# Designing a minibinder against HypA

This site on the hydrogenase maturation factor HypA, from Candidatus Verstraetearchaeota, posed two chemical problems. An exposed strand edge offered backbone hydrogen bonds among charged side chains, while the neighbouring helices presented hydrophobic patches bordered by acidic residues. All structures and binding outcomes here were predicted, and none was measured.

Target sequence: MHELSLAASVMDFLEGLSREQGFKKIEAVYIEIGGMTHIDPAQFRFSLKLVSQGTLAEGCKIYIKRKDPVLRCSSCGKEIKINLKDLGSMPLSFKCQYCGGELRVEKGRELLLKRVRGTRK

Starting binder, 89 residues: DEVPLGNMSFDISSRVSPHVDRQLINLVVDVADGKVTDFDGAAREFERTMRRARREGMSAAAARVLRRKFAYLMRRAKIIAAGGDPDAQ

Co-folded model of the target and the binder:
């Protein structure tokens, strides 16, 4: 639950990107939120709207997609994809279904900024 | 013009506690909503909370954005409290 500080980091990046691209306005940002984060999409959207007020990103469309986590077995290397609907019911000691090895989180602990749409006029 | 960023990832492993993050949200929102009458007190509380956030791992970039946002909102609130229009040039 650190959506404000995270939104501030995204805003800093957007300002730098806009200088590089010559944007006068940011129209849209496209974000993916990993399922193993504890980021609330609604709170993140609110926080990003808040920090963007008075900047070139004010009023931009914010598109957010949740992403299923991906685990990988440390022993056999198999990739295990977890449906977000099943995540809350997983036991803490979940093991690789193929070899009994330990699993590590490969994807799903990050917020990704996938795309930015802007204009130069 | 669209800029594809691939997998531009933001580090969520830094640990600003939910309590500190909520305090910052509340301060910023209270100033924005015109609920603040003690401007010096609000500024002191904001800076104290920001120092705690930095100790907990908030990045310098995020801190810079939040300080700038708070200063912007405080300037507007002071103009409104003096009977002015903060959008006038």
């Amino acid at each position: 639950m650190h959506e404000l500080s995270l939104a501030a980091s995204v805003m800093d990046f957007l300002e730098g990107l806009s200088r590089e691209q010559g944007f006068k306005k940011i129209e849209a940002v496209y974000i993916e939120i990993g399922g193993m984060t504890h980021i609330d999409p609604a709170q993140f959207r609110f926080s990003l709207k808040l920090v963007s007020q008075g900047t070139l990103a004010e009023g931009c469309k914010i598109y957010i997609k949740r992403k299923d986590p991906v685990l990988r077995c440390s022993s056999c290397g198999k990739e295990i994809k977890i449906n977000l609907k099943d995540l809350g019911s997983m036991p803490l000691s979940f093991k690789c279904q193929y070899c009994g090895g330990e699993l590590r989180v490969e994807k799903g602990r990050e917020l990704l900024l996938k795309r930015v749409r802007g204009t130069r006029k | 013009d669209e800029v594809p960023l691939g997998n531009m990832s933001f580090d969520i492993s830094s640990r600003v506690s939910p309590h500190v993050d909520r305090q910052l949200i509340n301060l910023v929102v209270d100033v924005a909503d015109g609920k603040v009458t003690d401007f010096d007190g609000a500024a002191r509380e904001f800076e104290r909370t920001m120092r705690r956030a930095r100790r907990e791992g908030m990045s310098a970039a995020a801190a810079r954005v939040l300080r700038r946002k708070f200063a912007y909102l405080m300037r507007r609130a002071k103009i409104i409290a003096a009977g002015g229009d903060p959008d006038a040039q």

The binder's N-terminal strand and loop ran along the target's strand from Leu111 to Gly118, and its first and third helices lay against the target's helices. Each trial was made on, and compared with, the best design so far, called the template.

## Trial 1: Pro18Glu

Should Pro18Glu be made, the prediction ran, recognition of the target would continue unaltered. In the binder's first helix, proline had only grazed target Met1, whereas glutamate reached target His2. That contact brought no evident benefit, and the template stayed.

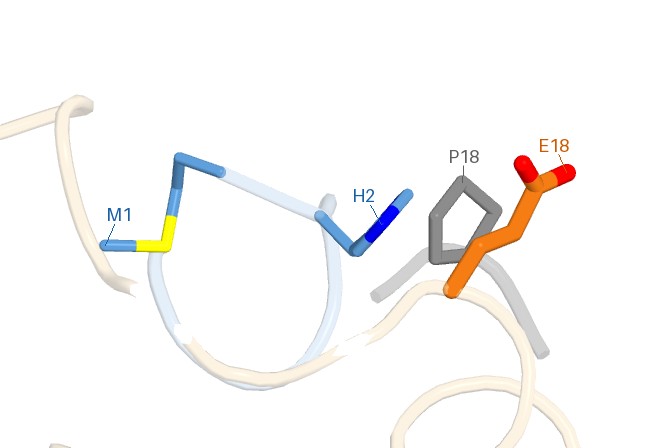
Pro18Glu beside target Met1 and His2, with the old side chain gray, the new one orange and target residues blue. These views use one predicted model apiece and draw its polar contacts as dashes; the text follows the consensus of the predictions, so the two can differ.

## Trial 2: Leu5Phe and Ile12Glu

Leu5Phe with Ile12Glu left the binder's modelled hold neither tighter nor looser. In the binder's loop, Phe5 stayed against target Phe13 and reached Arg115 and Val116, but lost leucine's contact with Leu17 and its backbone hydrogen bond to Lys114. Glu12 lay against target His2 and Thr37, giving up Leu6, Arg109 and Glu110. Gains and losses may have cancelled, and neither mutation was kept.

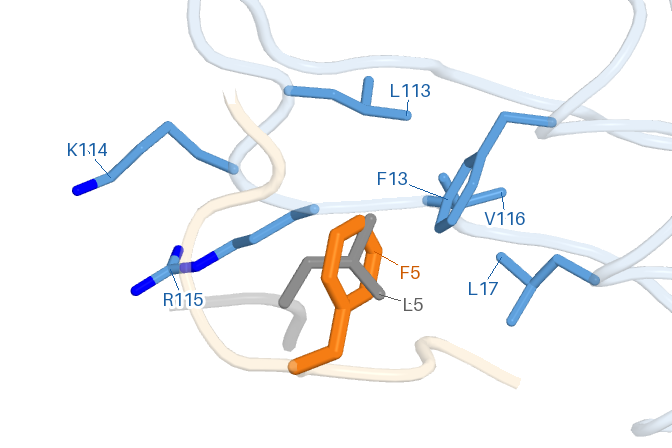
Leu5Phe among target Phe13, Leu17 and Leu113 to Val116.

## Trial 3: Glu2Asp and Ile12Val

Benchmarked against the template, the Glu2Asp, Ile12Val variant ranked about equally for predicted binding. On the binder's strand, the shorter Asp2 still touched target Arg115 and Arg117 but lost both salt bridges. Val12 kept a hydrophobic contact with target Leu6 and added Ile39 and Leu111. The pair was not adopted.

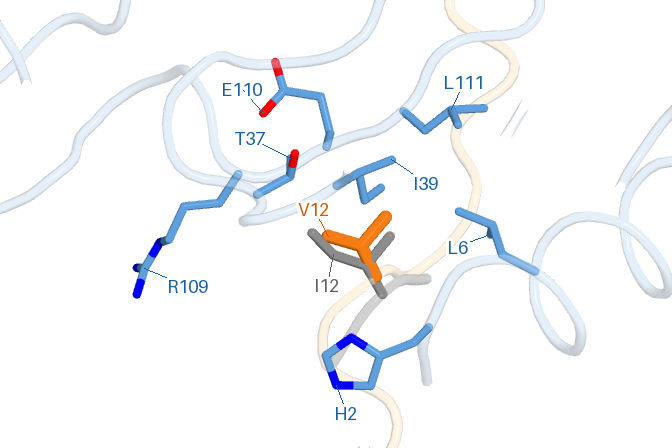
Ile12Val near target Leu6, Thr37, Ile39 and Leu111.

## Trial 4: Ile12Pro

The computed binding outcome for Ile12Pro was a wash. Proline preserved the backbone hydrogen bond to target His2, stayed against Thr37, and exchanged Leu6 for Ile39. Its ring restricts a loop's flexibility, but that gave no clear advantage here, and the template was unchanged.

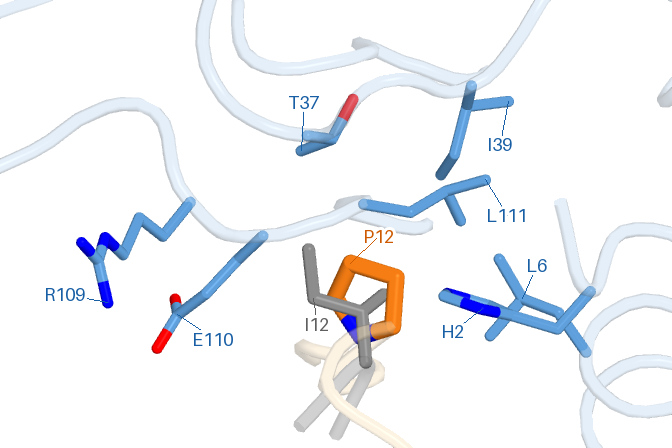
Ile12Pro near target His2, Leu6, Thr37 and Ile39.

## Trial 5: Ile25Phe

With Ile25Phe, recognition of the target was predicted to improve. From the binder's first helix, isoleucine had rested on target Leu4, while the longer phenylalanine reached Phe46 and Leu50. Covering this hydrophobic patch plausibly helped, as may a new hydrogen bond from binder Lys69 to the target Leu50 backbone, although that bond had also appeared in neutral trials. This variant became the template.

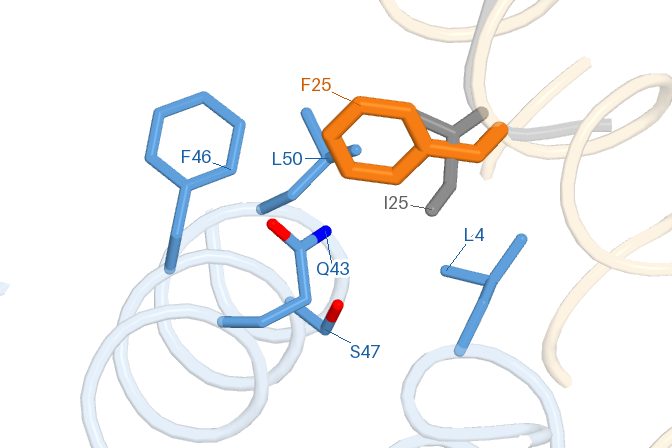
Ile25Phe with target Leu4, Phe46 and Leu50.

## Trial 6: Phe25Trp and Val28Ile

The change to Phe25Trp and Val28Ile made the expected hold no tighter and no looser. Tryptophan retained target Phe46 and Leu50 and also touched Leu4 and Ser47. Ile28, a helical turn along, met target Leu50 just as valine had. The patch seemed to accept extra bulk without rewarding it, and both mutations were dropped.

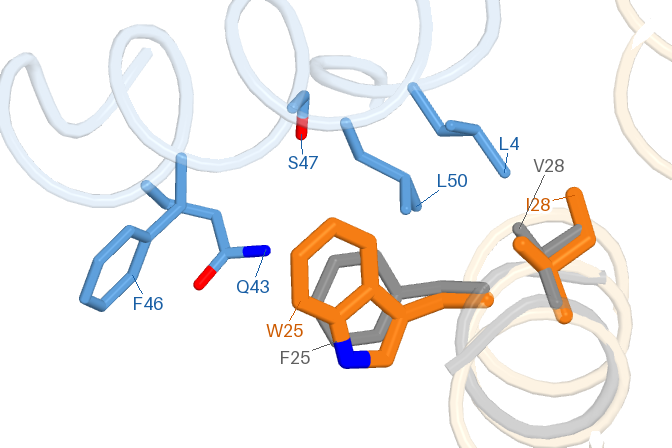
Phe25Trp and Val28Ile facing target Leu4, Phe46, Ser47 and Leu50.

## Trial 7: Ser9Ala

Set against the template, Ser9Ala ranked level for predicted binding. Either residue in this binder loop position only skimmed target Glu110, Leu111 and Leu112, suggesting that the hydroxyl contributed little. Serine stayed.

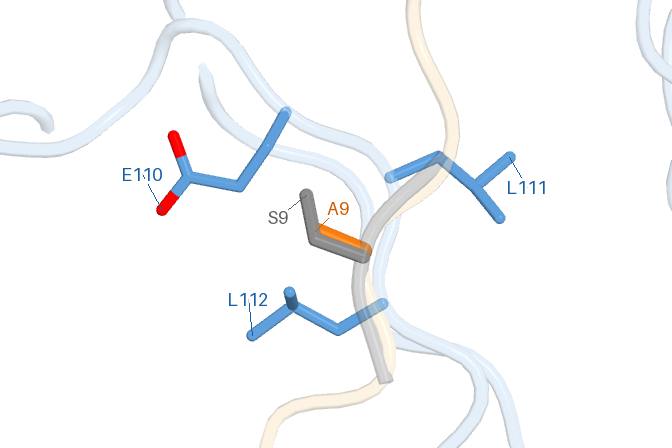
Ser9Ala beside target Glu110, Leu111 and Leu112.

## Trial 8: Glu2Asp and Gly6Tyr

For Glu2Asp with Gly6Tyr, the modelled binding outcome was neither gain nor loss. This time Asp2 kept the salt bridge to target Arg115, losing only the one to Arg117. In the binder's loop, Gly6 had hydrogen-bonded through its backbone to target Lys114, whereas tyrosine found no lasting contact. Both lost interactions appeared dispensable, and the template stood.

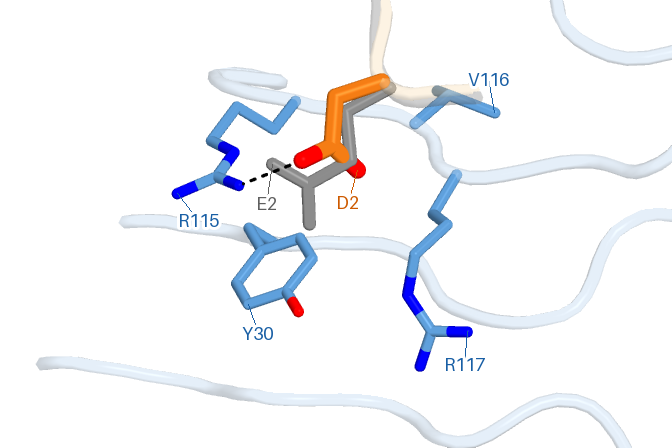
Glu2Asp near target Arg115 and Arg117.

## Trial 9: Pro4Tyr and Tyr72His

Were Pro4Tyr and Tyr72His made together, recognition was expected to remain much the same. On the binder's strand, Tyr4 lay against target Arg115, which proline had only brushed, while binder Glu2 lost its salt bridge to Arg117. In the third helix, His72 gave up tyrosine's contacts with target Gln53 and Gly54. One change may have offset the other, and neither was carried forward.

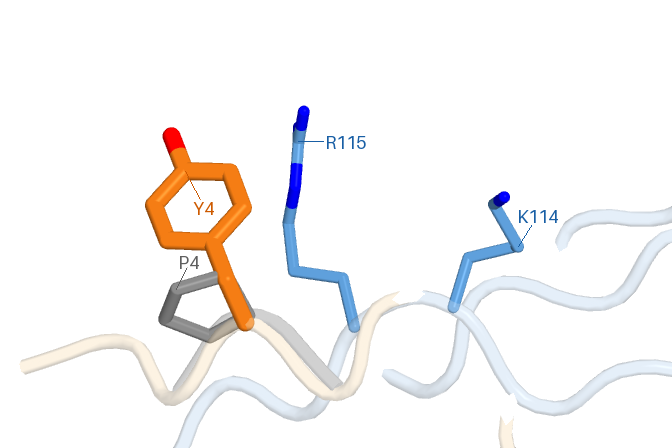
Pro4Tyr beside target Lys114 and Arg115.

## Trial 10: Pro4Asp

Pro4Asp neither tightened nor loosened the predicted hold. An acid might have paired with target Lys114 or Arg115, but aspartate remained as marginal to them as proline. Nearby opposite charge was apparently not enough, and Pro4 was retained.

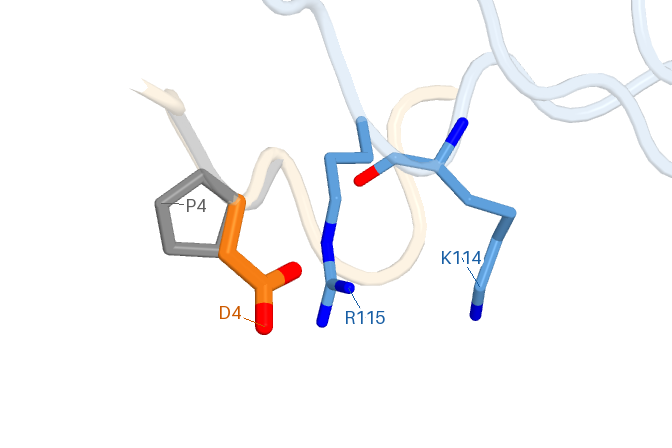
Pro4Asp beside target Lys114 and Arg115.

## Trial 11: Ile12Pro and Asp21Glu

Compared with the template, the Ile12Pro, Asp21Glu variant ranked higher for predicted binding. Pro12 again traded target Leu6 for Ile39. In the binder's first helix, Asp21 had hydrogen-bonded to the backbone of target Leu4 and Ser5, but sat close to the like-charged Glu3. The longer Glu21 gave up those backbone bonds, kept its contact with target His2 and a hydrogen bond to Ser5, and no longer crowded Glu3.

Since Ile12Pro alone had been neutral on an earlier template, relief of that repulsion was a plausible explanation, though Asp21Glu was never tried alone. Both mutations entered the template.

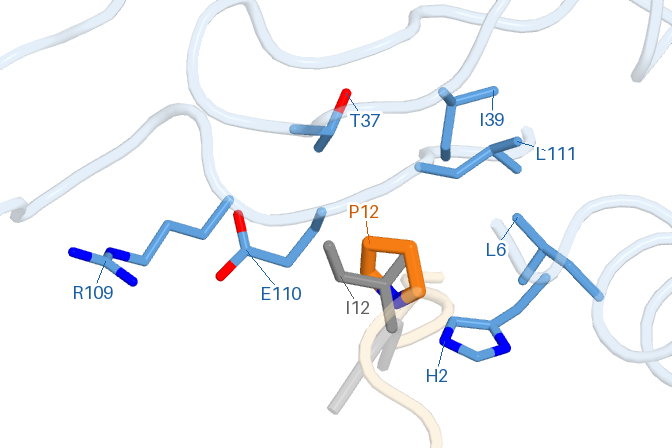
Ile12Pro near target Leu6, Thr37, Ile39 and Glu110.

## Trial 12: Phe25Asn and Ala62Val

The computed binding outcome for Phe25Asn with Ala62Val was a gain. Asn25 abandoned the ring's contacts with target Phe46 and Leu50 and only grazed Leu4 and Gln43. In the third helix, Val62 settled against target Ser5 and Ser9, which alanine had scarcely reached. Binder Lys69 also engaged target Leu50, and binder Glu21 hydrogen-bonded to target His2.

A closer fit elsewhere may have outweighed the lost ring, but neither mutation was isolated. An aromatic residue at binder position 25 was evidently not essential, and both mutations were carried forward.

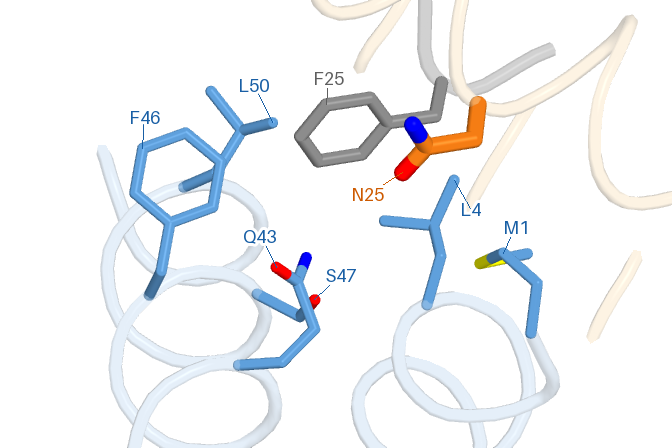
Phe25Asn with target Leu4, Gln43, Phe46 and Leu50.

## Trial 13: Val28Ile and Ala32Lys

With Val28Ile and Ala32Lys in the first helix, recognition was predicted to carry on unaltered. Ile28 kept target Leu50 but lost valine's contact with Leu4, while the long Lys32 side chain lay against Leu50, which alanine had hardly touched. More bulk around this leucine again seemed to add little, and the template stayed.

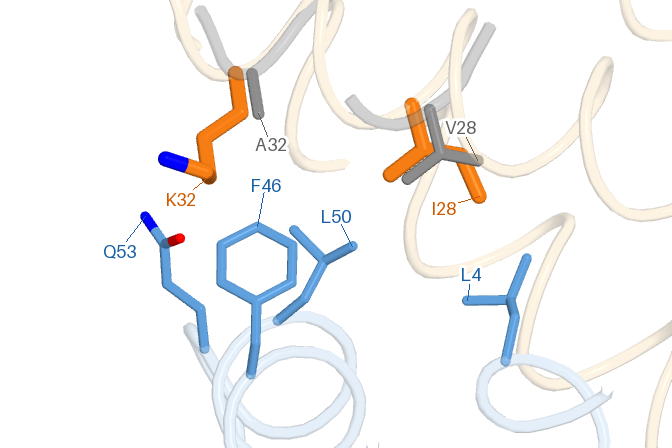
Val28Ile and Ala32Lys near target Leu4 and Leu50.

## Trial 14: Leu24Ala and Tyr72Phe

Leu24Ala with Tyr72Phe made the modelled hold far looser. Binder Leu24 had only brushed target Leu4, and alanine made no stable contact. Phe72, lacking tyrosine's hydroxyl, left target Gly54 and only skimmed Gln53. Elsewhere, binder Val28 lost target Leu50, and binder Val65 lost target Met11.

The contacts at the mutated positions did not explain so large a drop, especially as His72 had lost contact in a neutral trial. Leu24 may have supported the binder's own helix packing, but the mutations were not separated. Both were discarded.

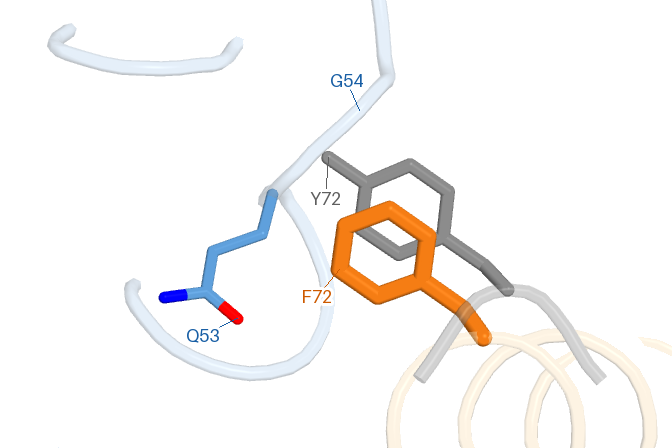
Tyr72Phe beside target Gln53 and Gly54.

## Trial 15: Gly6Asn

Benchmarked against the template, Gly6Asn ranked about the same for computed binding. Like tyrosine earlier, asparagine lost glycine's backbone hydrogen bond to target Lys114 and formed nothing lasting in its place. That bond again appeared expendable, and glycine remained.

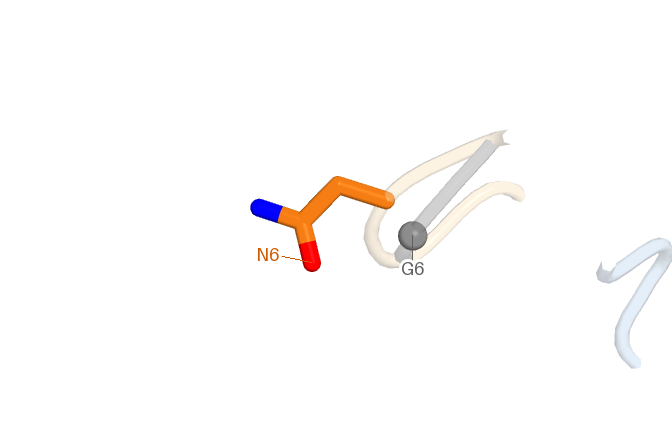
Gly6Asn, with no target residue close enough to be drawn.

## Trial 16: Ser14Pro

For Ser14Pro, the predicted binding outcome was a draw. Both loop residues rested on target His2. Binder Glu21 exchanged its hydrogen bond to that histidine for one to the target Ser5 backbone, apparently an even trade, and the mutation was not kept.

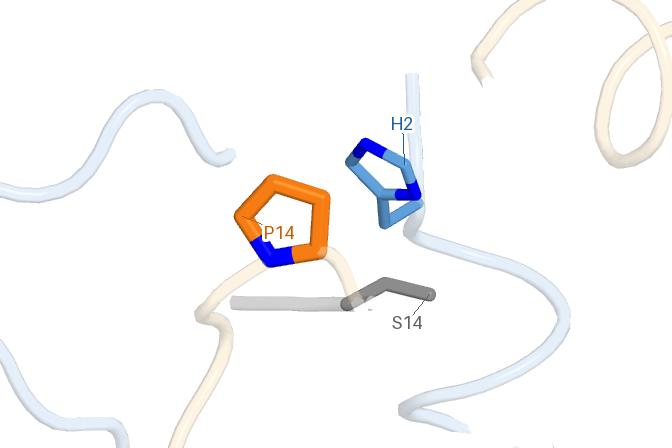
Ser14Pro beside target His2.

## The final design

The best design came from trial 12 and carried Ile12Pro, Asp21Glu, Ile25Asn and Ala62Val. Its predicted binding was far better than that of the start, and its interface was modelled with confidence.

Final binder: DEVPLGNMSFDPSSRVSPHVERQLNNLVVDVADGKVTDFDGAAREFERTMRRARREGMSAAVARVLRRKFAYLMRRAKIIAAGGDPDAQ

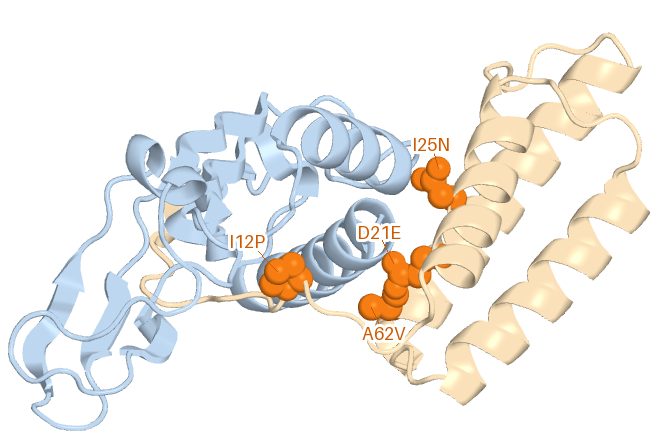
The final complex, with the target pale blue, the binder pale orange and side chains that differ from the start as orange spheres.

## What the target wanted from a binder

The predictions favored designs that paired with the target's strand, using backbone hydrogen bonds from binder Asp1, Val3, Leu5, Met8 and Phe10. Hydrophobic side chains at binder positions 5, 8 and 10 covered target Phe13, and acids at 1 and 2 met target Arg120 and Arg115.

Against the target's helices, the favored design placed aliphatic residues at binder positions 28, 29, 62, 65 and 66, covering target Leu4, Ala8, Ser9, Met11, Phe46 and Leu50. Binder Arg68 paired with target Glu15, and binder Lys69 bonded to backbone around target Val51. Many of these positions were never varied, so their importance was inferred from contacts alone.

The computed gains came from phenylalanine at binder position 25, then Pro12 with Glu21, and then Asn25 with Val62, which superseded the phenylalanine. Substitutions at binder positions 4, 6, 9, 14 and 18, and further bulk near target Leu50, offered no predicted advantage. The predictions argued most strongly against combining Leu24Ala with Tyr72Phe and, more tentatively, against holding an acid close to target Glu3.